Scientist: The target is a bacterial nucleotidyltransferase domain: MTFLIKKGWLENFVEEIKKGFGERIEFIGLQGSHGRGEASKESDIDVVVILDKLGMKDLEKYDEIISKMEDREKICGFISGKEELSCWEKADVFQFYYDTEPLVGNLDFILPTIKKSDIRRAILVGSCNIYHVCGHNIIHEKDLEILFSLYKGASFVLQAKYYYETGRYIKKKADLLPKLSEQDRKILEIYMEIKELENTTKEKFLNFSEELFNWASVLIKEHKMEEEN

The starting design is an 80-residue minibinder: SLDLFRRSLARIEAFERENPGRVSPEFLRLLREYREAIEAARGFSSSGGSSGSGGVSSAQWQTLINLMFAVRREVRRVEQ

Predicted starting complex, target first:
């Protein structure tokens, strides 16, 4: 489970980006499963590079830099100009901010752009997606891997919900668990159980699916978007 | 990130290899679209999304889910 990026790779990446872009660098970070310490051998290396501005020549230079690095085929992630990121859909950028491990600089310029209504929208969109796909899976796919992916998504929705209610973001799921209400905690407990399963009974699959489906239904109804007068 | 979709793709590609001549043109078209959508999600447009899927936007995730379901539906038709 705990595959690590080759020693020195990230340092070399940062060094090469600094050589190529210098003071134009606003931020370099690591995202995704590597950023969370959850990577497998097959995991992408999700690196984030934010420049003051991003043009075609910058993209060509970035391509040249990463084309010379080991594991080029695993390199994914995000490159952007500062202004474009500042204008990004806030429901998406909220978790981008908290899910990215900084290597150089920080993304704090994004925080003032995020409103409470953006967090509510993130919860609504996330719960709608889970509700839909969970229902589809019960009816058609009946696939444990899909159910696991939905519970993983629910764990991120729970982080957003906790932040919405308290103003605090708790990145580690183990630290979040004791802070949750009984209903929300049950969802996270099931997530932790499912991720250790290779197989399950039909009865348990249906029970876990029902718990998730009903939980998502409640969140949808509780987080509908309302106009403020 | 993309782990669910990549593993599903690998299984579907194995299914195609094991069932020569049994898959439809629609299956092949959907499989191609699915493969292309996974690759597109790997590019510089990959980022954290509101669904909490890590590294893909909500829109990209929905596209991948829909394509995966469509291809898996075609697999089920062949298995009949």
């Amino acid at each position: 489970m705990t595959f690590l990026i080759k020693k020195g790779w990230l340092e070399n990446f940062v060094e090469e980006i600094k050589k190529g872009f210098g003071e134009r660098i606003e931020f370099i970070g690591l995202q995704g499963s590597h950023g969370r310490g959850e990577a497998s051998k097959e995991s992408d290396i999700d690196v984030v590079v934010i420049l003051d501005k991003l043009g075609m020549k910058d993209l060509e230079k970035y391509d040249e830099i990463i084309s010379k690095m080991e594991d080029r085929e695993k390199i994914c992630g995000f490159i952007s100009g500062k202004e474009e990121l500042s204008c990004w859909e806030k429901a998406d950028v909220f978790q981008f901010y908290y899910d990215t491990e900084p290597l150089v600089g920080n993304l704090d310029f994004i925080l003032p752009t995020i409103k409470k209504s953006d967090i509510r929208r993130a919860i609504l969109v996330g719960s709608c997606n889970i509700y839909h796909v969970c229902g589809h899976n019960i009816i058609h796919e009946k696939d444990l891997e899909i159910l696991f992916s939905l519970y993983k998504g629910a764990s991120f929705v729970l982080q957003a919900k906790y932040y919405y209610e308290t103003g605090r973001y708790i990145k580690k799921k183990a630290d979040l668990l004791p802070k949750l209400s009984e209903q929300d905690r049950k969802i996270l407990e099931i997530y932790m159980e499912i991720k250790e399963l290779e197989n399950t009974t039909k009865e348990k699959f249906l029970n876990f699916s029902e718990e998730l489906f009903n939980w998502a239904s409640v969140l949808i109804k509780e987080h509908k978007m309302e106009e403020e007068n | 990130s993309l782990d669910l979709f990549r593993r599903s793709l690998a299984r579907i590609e194995a299914f195609e290899r094991e069932n020569p001549g049994r898959v439809s043109p629609e299956f092949l078209r959907l499989l191609r679209e699915y493969r292309e959508a996974i690759e597109a999600a790997r590019g510089f447009s990959s980022s954290g999304g509101s669904s909490g899927s890590g590294g893909v936007s909500s829109a990209q995730w929905q596209t991948l889910i829909n394509l995966m379901f469509a291809v898996r539906r075609e697999v089920r038709r062949v298995e009949q």

Where do they meet?

Colleague: The binder's helix 1 faces target D44 and E145, and helix 2 reaches D44 and C76. A long loop rich in serine and glycine passes target D92, while helix 3 lies across V133 and I146 and pairs arginines with E141 and D143. All structures and effects on binding here come from prediction, not experiment. Each variant is built on and compared with the working design, the best so far.

Scientist: What does M68→A do in helix 3?

Colleague: Predicted affinity decreases sharply. M68 rests against target I146, and with alanine the binder cannot be placed reliably. A methyl group is probably too short to keep that hydrophobic contact.

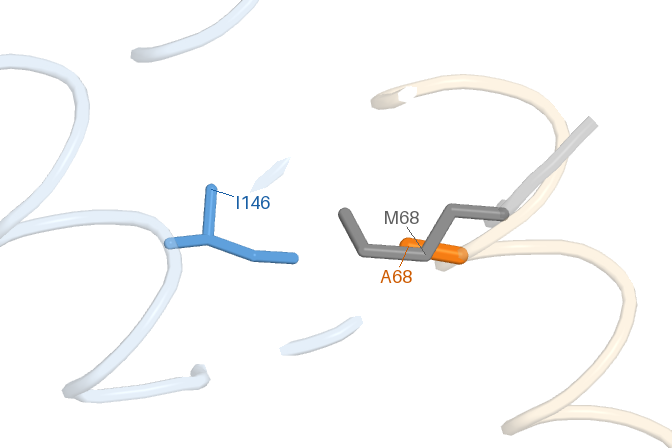
M68→A near target I146, with the old side chain gray, the new one orange and target residues blue. In every panel, a dashed line is a polar contact in that particular model; the description keeps to bonds found in a majority of the models.

Scientist: And R7→L, in helix 1?

Colleague: That is computed to be unfavorable. R7 forms a salt bridge with target E145, and the leucine variant has no dependable binding arrangement. Leucine cannot pair with a carboxylate, so the lost charge is a likely cause.

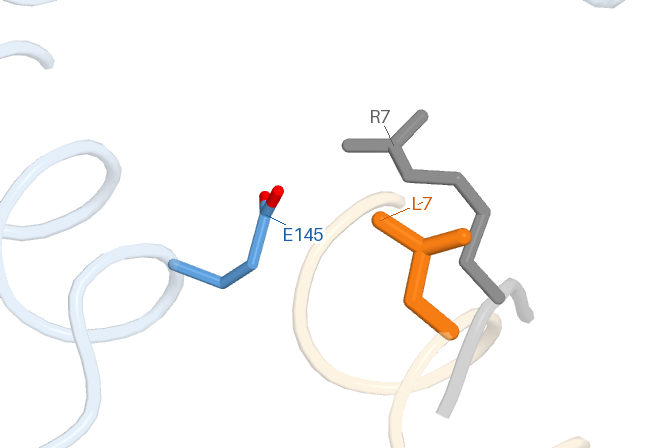
R7→L beside target E145.

Scientist: What about S47→M in the loop?

Colleague: Predicted affinity increases, so this becomes the working design. Serine only grazes target Q31 and F96, whereas methionine settles against W88, V93 and F96. Its flexible, nonpolar chain seems suited to that hydrophobic pocket. Binder S50 also gains a hydrogen bond to target Q95, though S58 loses one to N129.

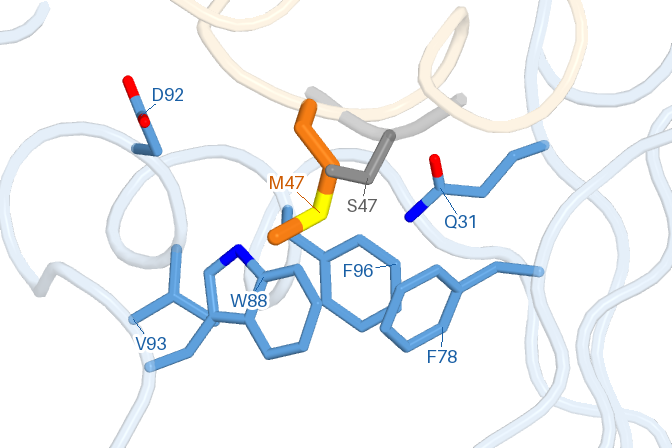
S47→M among target Q31, F78, W88, D92, V93 and F96.

Scientist: Suppose R7→F is paired with S58→A in helix 3.

Colleague: The pair is computed to be strongly unfavorable. R7 bridges to target E145, and S58 now hydrogen-bonds to D92. Neither replacement side chain can do those jobs, and the binder's placement becomes uncertain. This fits a need for charge at position 7, but the serine's share is unknown.

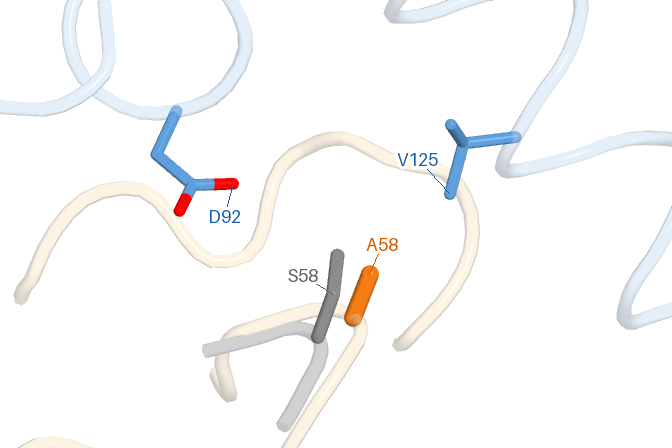
S58→A near target D92 and V125.

Scientist: How do L4→K in helix 1 and Q62→R in helix 3 fare?

Colleague: There is a large decrease in predicted affinity, and no trustworthy complex emerges. L4 lies against target E145 and I146, while Q62 only brushes N129. Lysine might look suited to the glutamate, but a charge beside the isoleucine could be costly. Either substitution may be responsible.

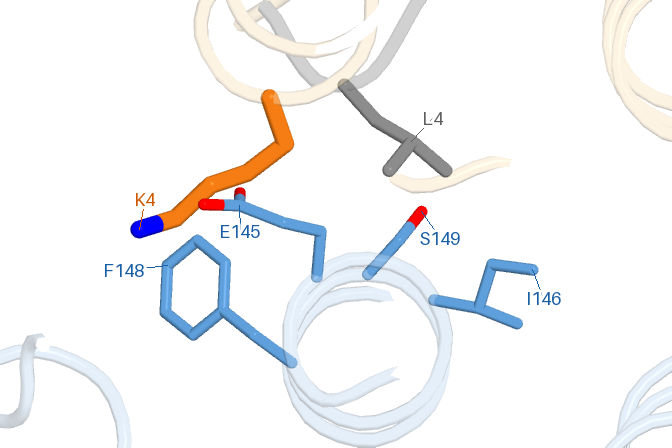
L4→K near target E145, I146, F148 and S149.

Scientist: Take S50→A in the loop with T63→I in helix 3.

Colleague: Together they are computed to be favorable, and both are carried forward. S50 hydrogen-bonds to target Q95 and the backbone of A91, while alanine sits against F94 instead. A small nonpolar group may suit that spot. Neither residue at 63 keeps in touch with the target, although isoleucine could stabilize the helix, so the credit cannot be divided.

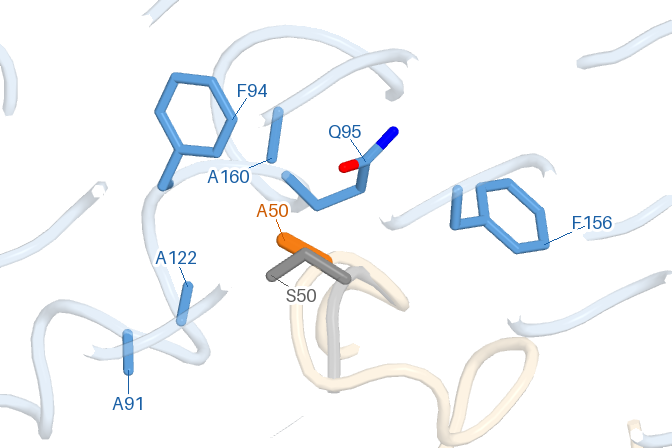
S50→A among target A91, F94, Q95, A122, F156 and A160.

Scientist: What happens with L4→F and A50→L?

Colleague: Predicted affinity decreases. F4 touches the same target residues as leucine does, E145, I146 and S149. L50 moves from target F94 to the charged D92, a poor partner for a hydrocarbon, and binder S51 loses its hydrogen bond to N129. Crowding in the loop is plausible but not isolated.

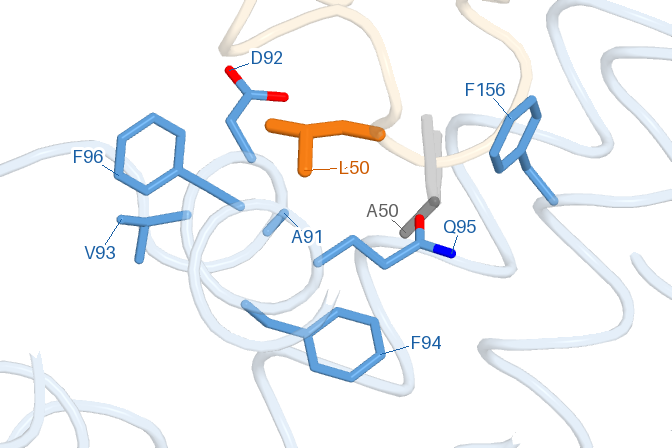
A50→L near target A91, D92, F94, Q95 and F96.

Scientist: And G43→N in the loop, with W61→Y in helix 3?

Colleague: This variant is computed to be favorable and becomes the working design. G43 only skims target residues 76 to 78, but N43 makes a backbone hydrogen bond with I79. Binder R42 and S45 also gain backbone bonds with target G77, as though the loop were lining up along the target's strand. Y61 keeps tryptophan's contacts with N129 and V133. The new pairing could explain the gain, though neither substitution appears alone.

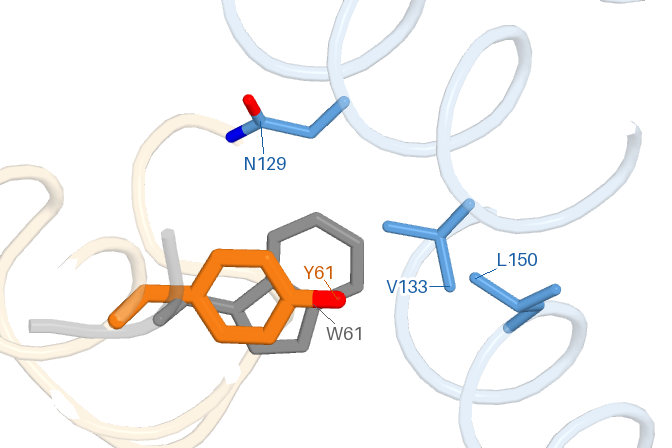
W61→Y beside target N129, V133 and L150.

Scientist: What does R6→N do in helix 1?

Colleague: Predicted affinity is about unchanged, and the working design keeps arginine. R6 forms a salt bridge with target D44, whereas asparagine makes no lasting contact. That bridge seems dispensable, perhaps because water competes well for both charges.

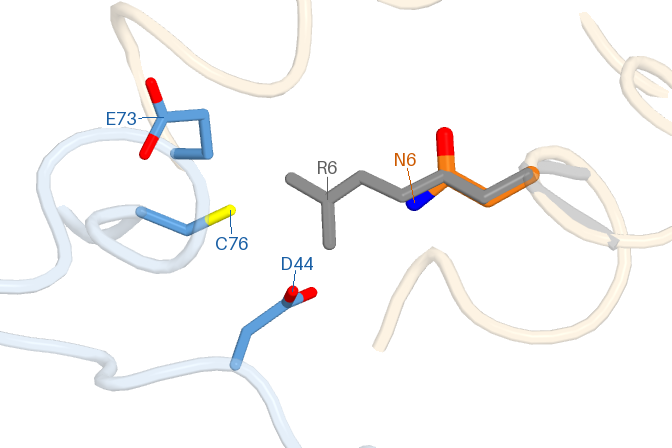
R6→N near target D44, E73 and C76.

Scientist: How about F44→W and G54→T, both in the loop?

Colleague: The combination is computed to be unfavorable. Binder F44 lies against target I79, but tryptophan only brushes G77 and W88. G54's faint contact with target F156 also disappears. The larger ring may fit poorly, or threonine may restrict a bend that glycine allows.

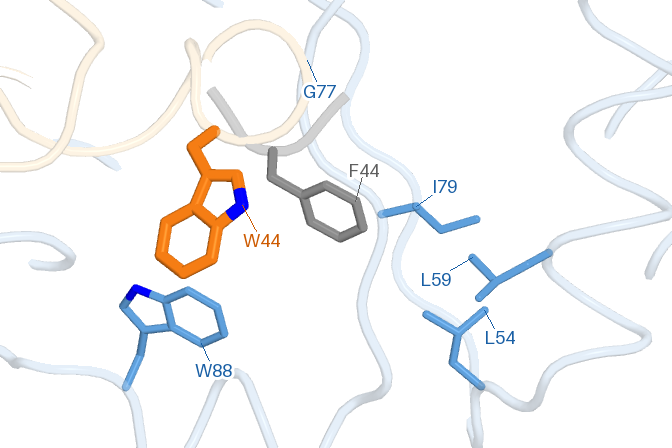
F44→W near target L54, L59, G77, I79 and W88.

Scientist: And F44→I with S51→P, also in the loop?

Colleague: Predicted affinity decreases steeply. I44 loses the contact with target I79. S51 hydrogen-bonds to target A91, D92 and N129, while proline, with no hydroxyl or backbone NH, just rests against A122, F156 and V157. The binder shifts, and the R42 and S45 backbone bonds to target G77 vanish. Both ends of the loop are disturbed, so either substitution could matter.

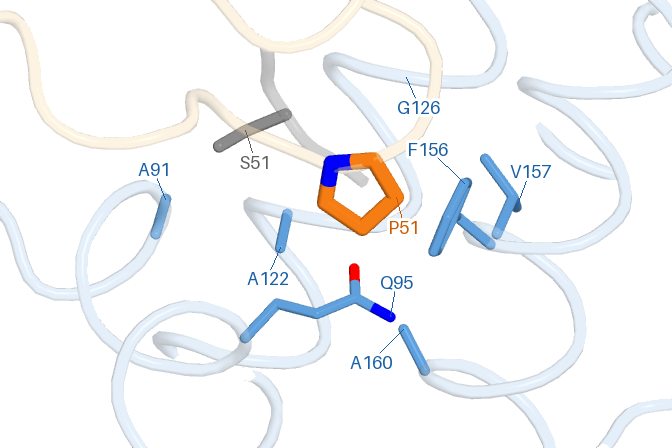
S51→P near target A91, A122, G126, F156 and V157.

Scientist: What comes of the loop substitutions S45→T and M47→R?

Colleague: They are computed to be highly unfavorable. T45 keeps the backbone bond with target G77. M47 by now nestles among target F78, W88, D92, V93 and F96, but arginine turns toward Q31 and D46, keeping only F96 from that group. Binder S51 also loses its bonds to A91 and D92. A new salt bridge with target D46 apparently cannot make up for the vacated pocket.

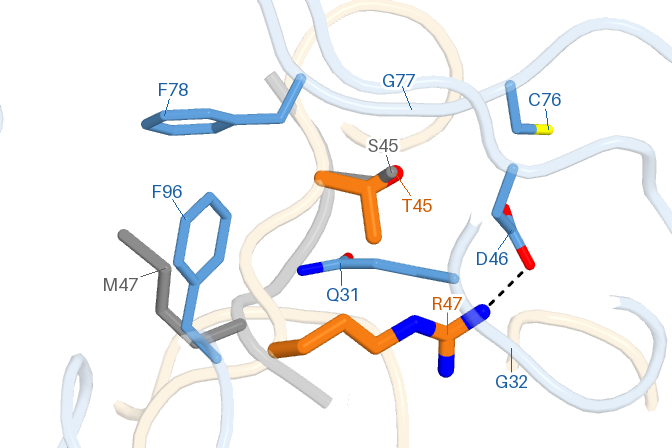
M47→R and S45→T near target Q31, D46, G77, F78 and F96.

Scientist: What if M47→R comes with D3→N in helix 1?

Colleague: Predicted affinity decreases relative to the working design. N3 removes a negative charge close to target D44, which might ease repulsion. But R47 again leaves the pocket, this time for Q31 and F156, and binder R42 loses its hold on C76 and G77. Both arginine variants suggest that the pocket disfavors charge.

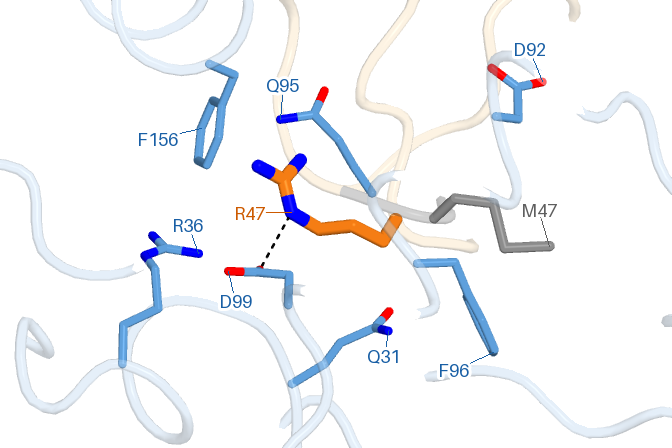
M47→R near target Q31, D92, F96 and F156.

Scientist: And R6→Q together with M47→G?

Colleague: The computed effect is very unfavorable. Q6 gives up the bridge to target D44, and G47 trades the pocket contacts for a backbone hydrogen bond to Q31. Binder A50 and S51 lose contacts too. Since R6→N changes little, the missing methionine is the likelier cause.

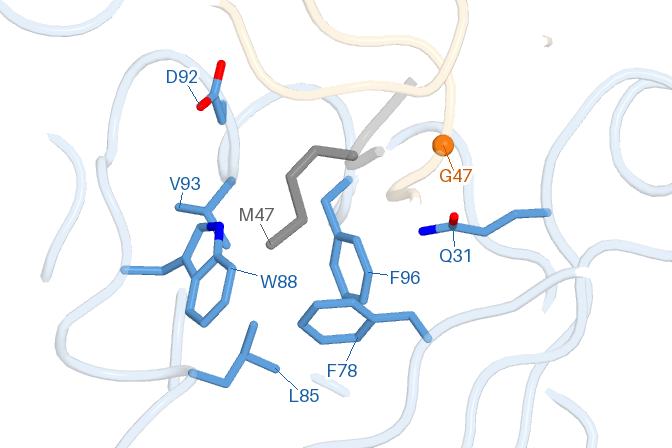
M47→G among target Q31, F78, W88, V93 and F96.

Scientist: How does L4→Y do with S46→G in the loop?

Colleague: The pair is computed to be roughly neutral and is not carried forward. Y4 retains leucine's contacts with target E145, I146 and S149, so a ring seems to fit there. G46 makes a backbone hydrogen bond to target Q31, which serine only grazes, while binder R11 loses a salt bridge with D143. Small gains and losses may cancel.

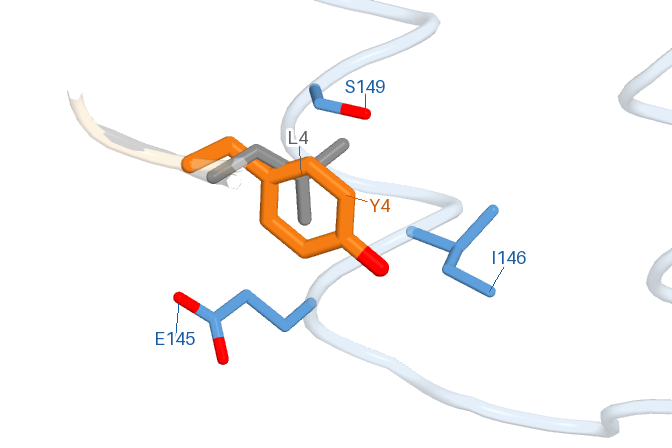
L4→Y beside target E145, I146 and S149.

Scientist: What about F69→A in helix 3?

Colleague: Predicted affinity decreases greatly. F69 covers target V133, H136 and E141, and with alanine the binder has no reliable placement. As at position 68, shrinking the side chain probably removes a hydrophobic anchor.

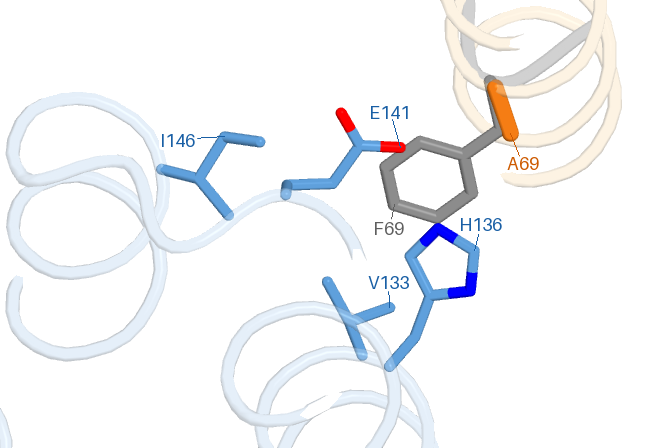
F69→A, laid onto the earlier design's pose, with target V133, H136, E141 and I146.

Scientist: And L2→F in helix 1?

Colleague: Predicted affinity increases, and the substitution is kept. Both side chains only brush target D44, and binder R11 loses its bridge to D143, so the contacts do not explain the gain.

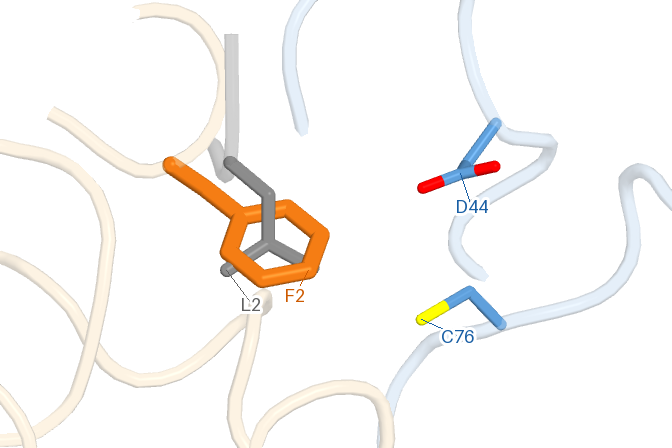
L2→F near target D44 and C76.

Scientist: Which design comes out best overall?

Colleague: That one, carrying L2→F, G43→N, S47→M, S50→A, W61→Y and T63→I. Its interface is modelled with confidence, and its predicted affinity is far above the starting design's: SFDLFRRSLARIEAFERENPGRVSPEFLRLLREYREAIEAARNFSSMGGASGSGGVSSAQYQILINLMFAVRREVRRVEQ

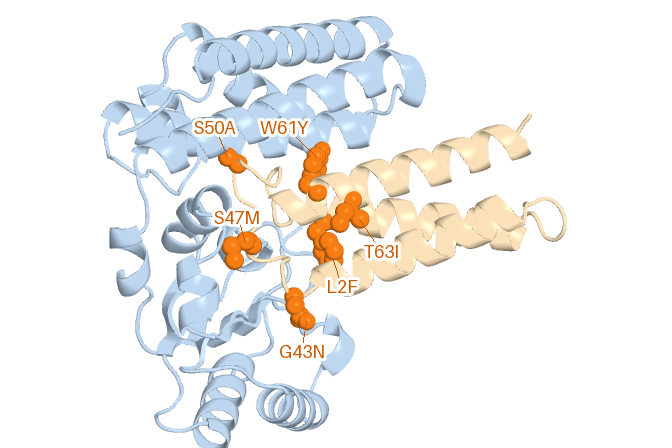
The final complex, with the target pale blue, the binder pale orange and side chains that differ from the start as orange spheres.

Scientist: So what does this target want from a binder?

Colleague: The predictions favor large hydrophobic side chains at binder positions 68 and 69, against target I146, V133 and H136, and methionine at 47, in the pocket lined by F78, W88, V93 and F96. They also favor arginine at 7, facing target E145. Binder R11, R72 and R76 meet the same acidic region, though no variant tests them, whereas R6 seems optional.

On evidence from paired substitutions, they favor leucine or tyrosine at 4, phenylalanine at 44, alanine at 50, and serines at 51 and 58 that hydrogen-bond to target D92. An aromatic ring at 61 covers target V133, and the loop's backbone appears to benefit from pairing near G77. The predictions argue against alanine at 68 or 69, a nonpolar residue at 7, arginine or glycine at 47, and changes that pull the loop away from target G77 and D92.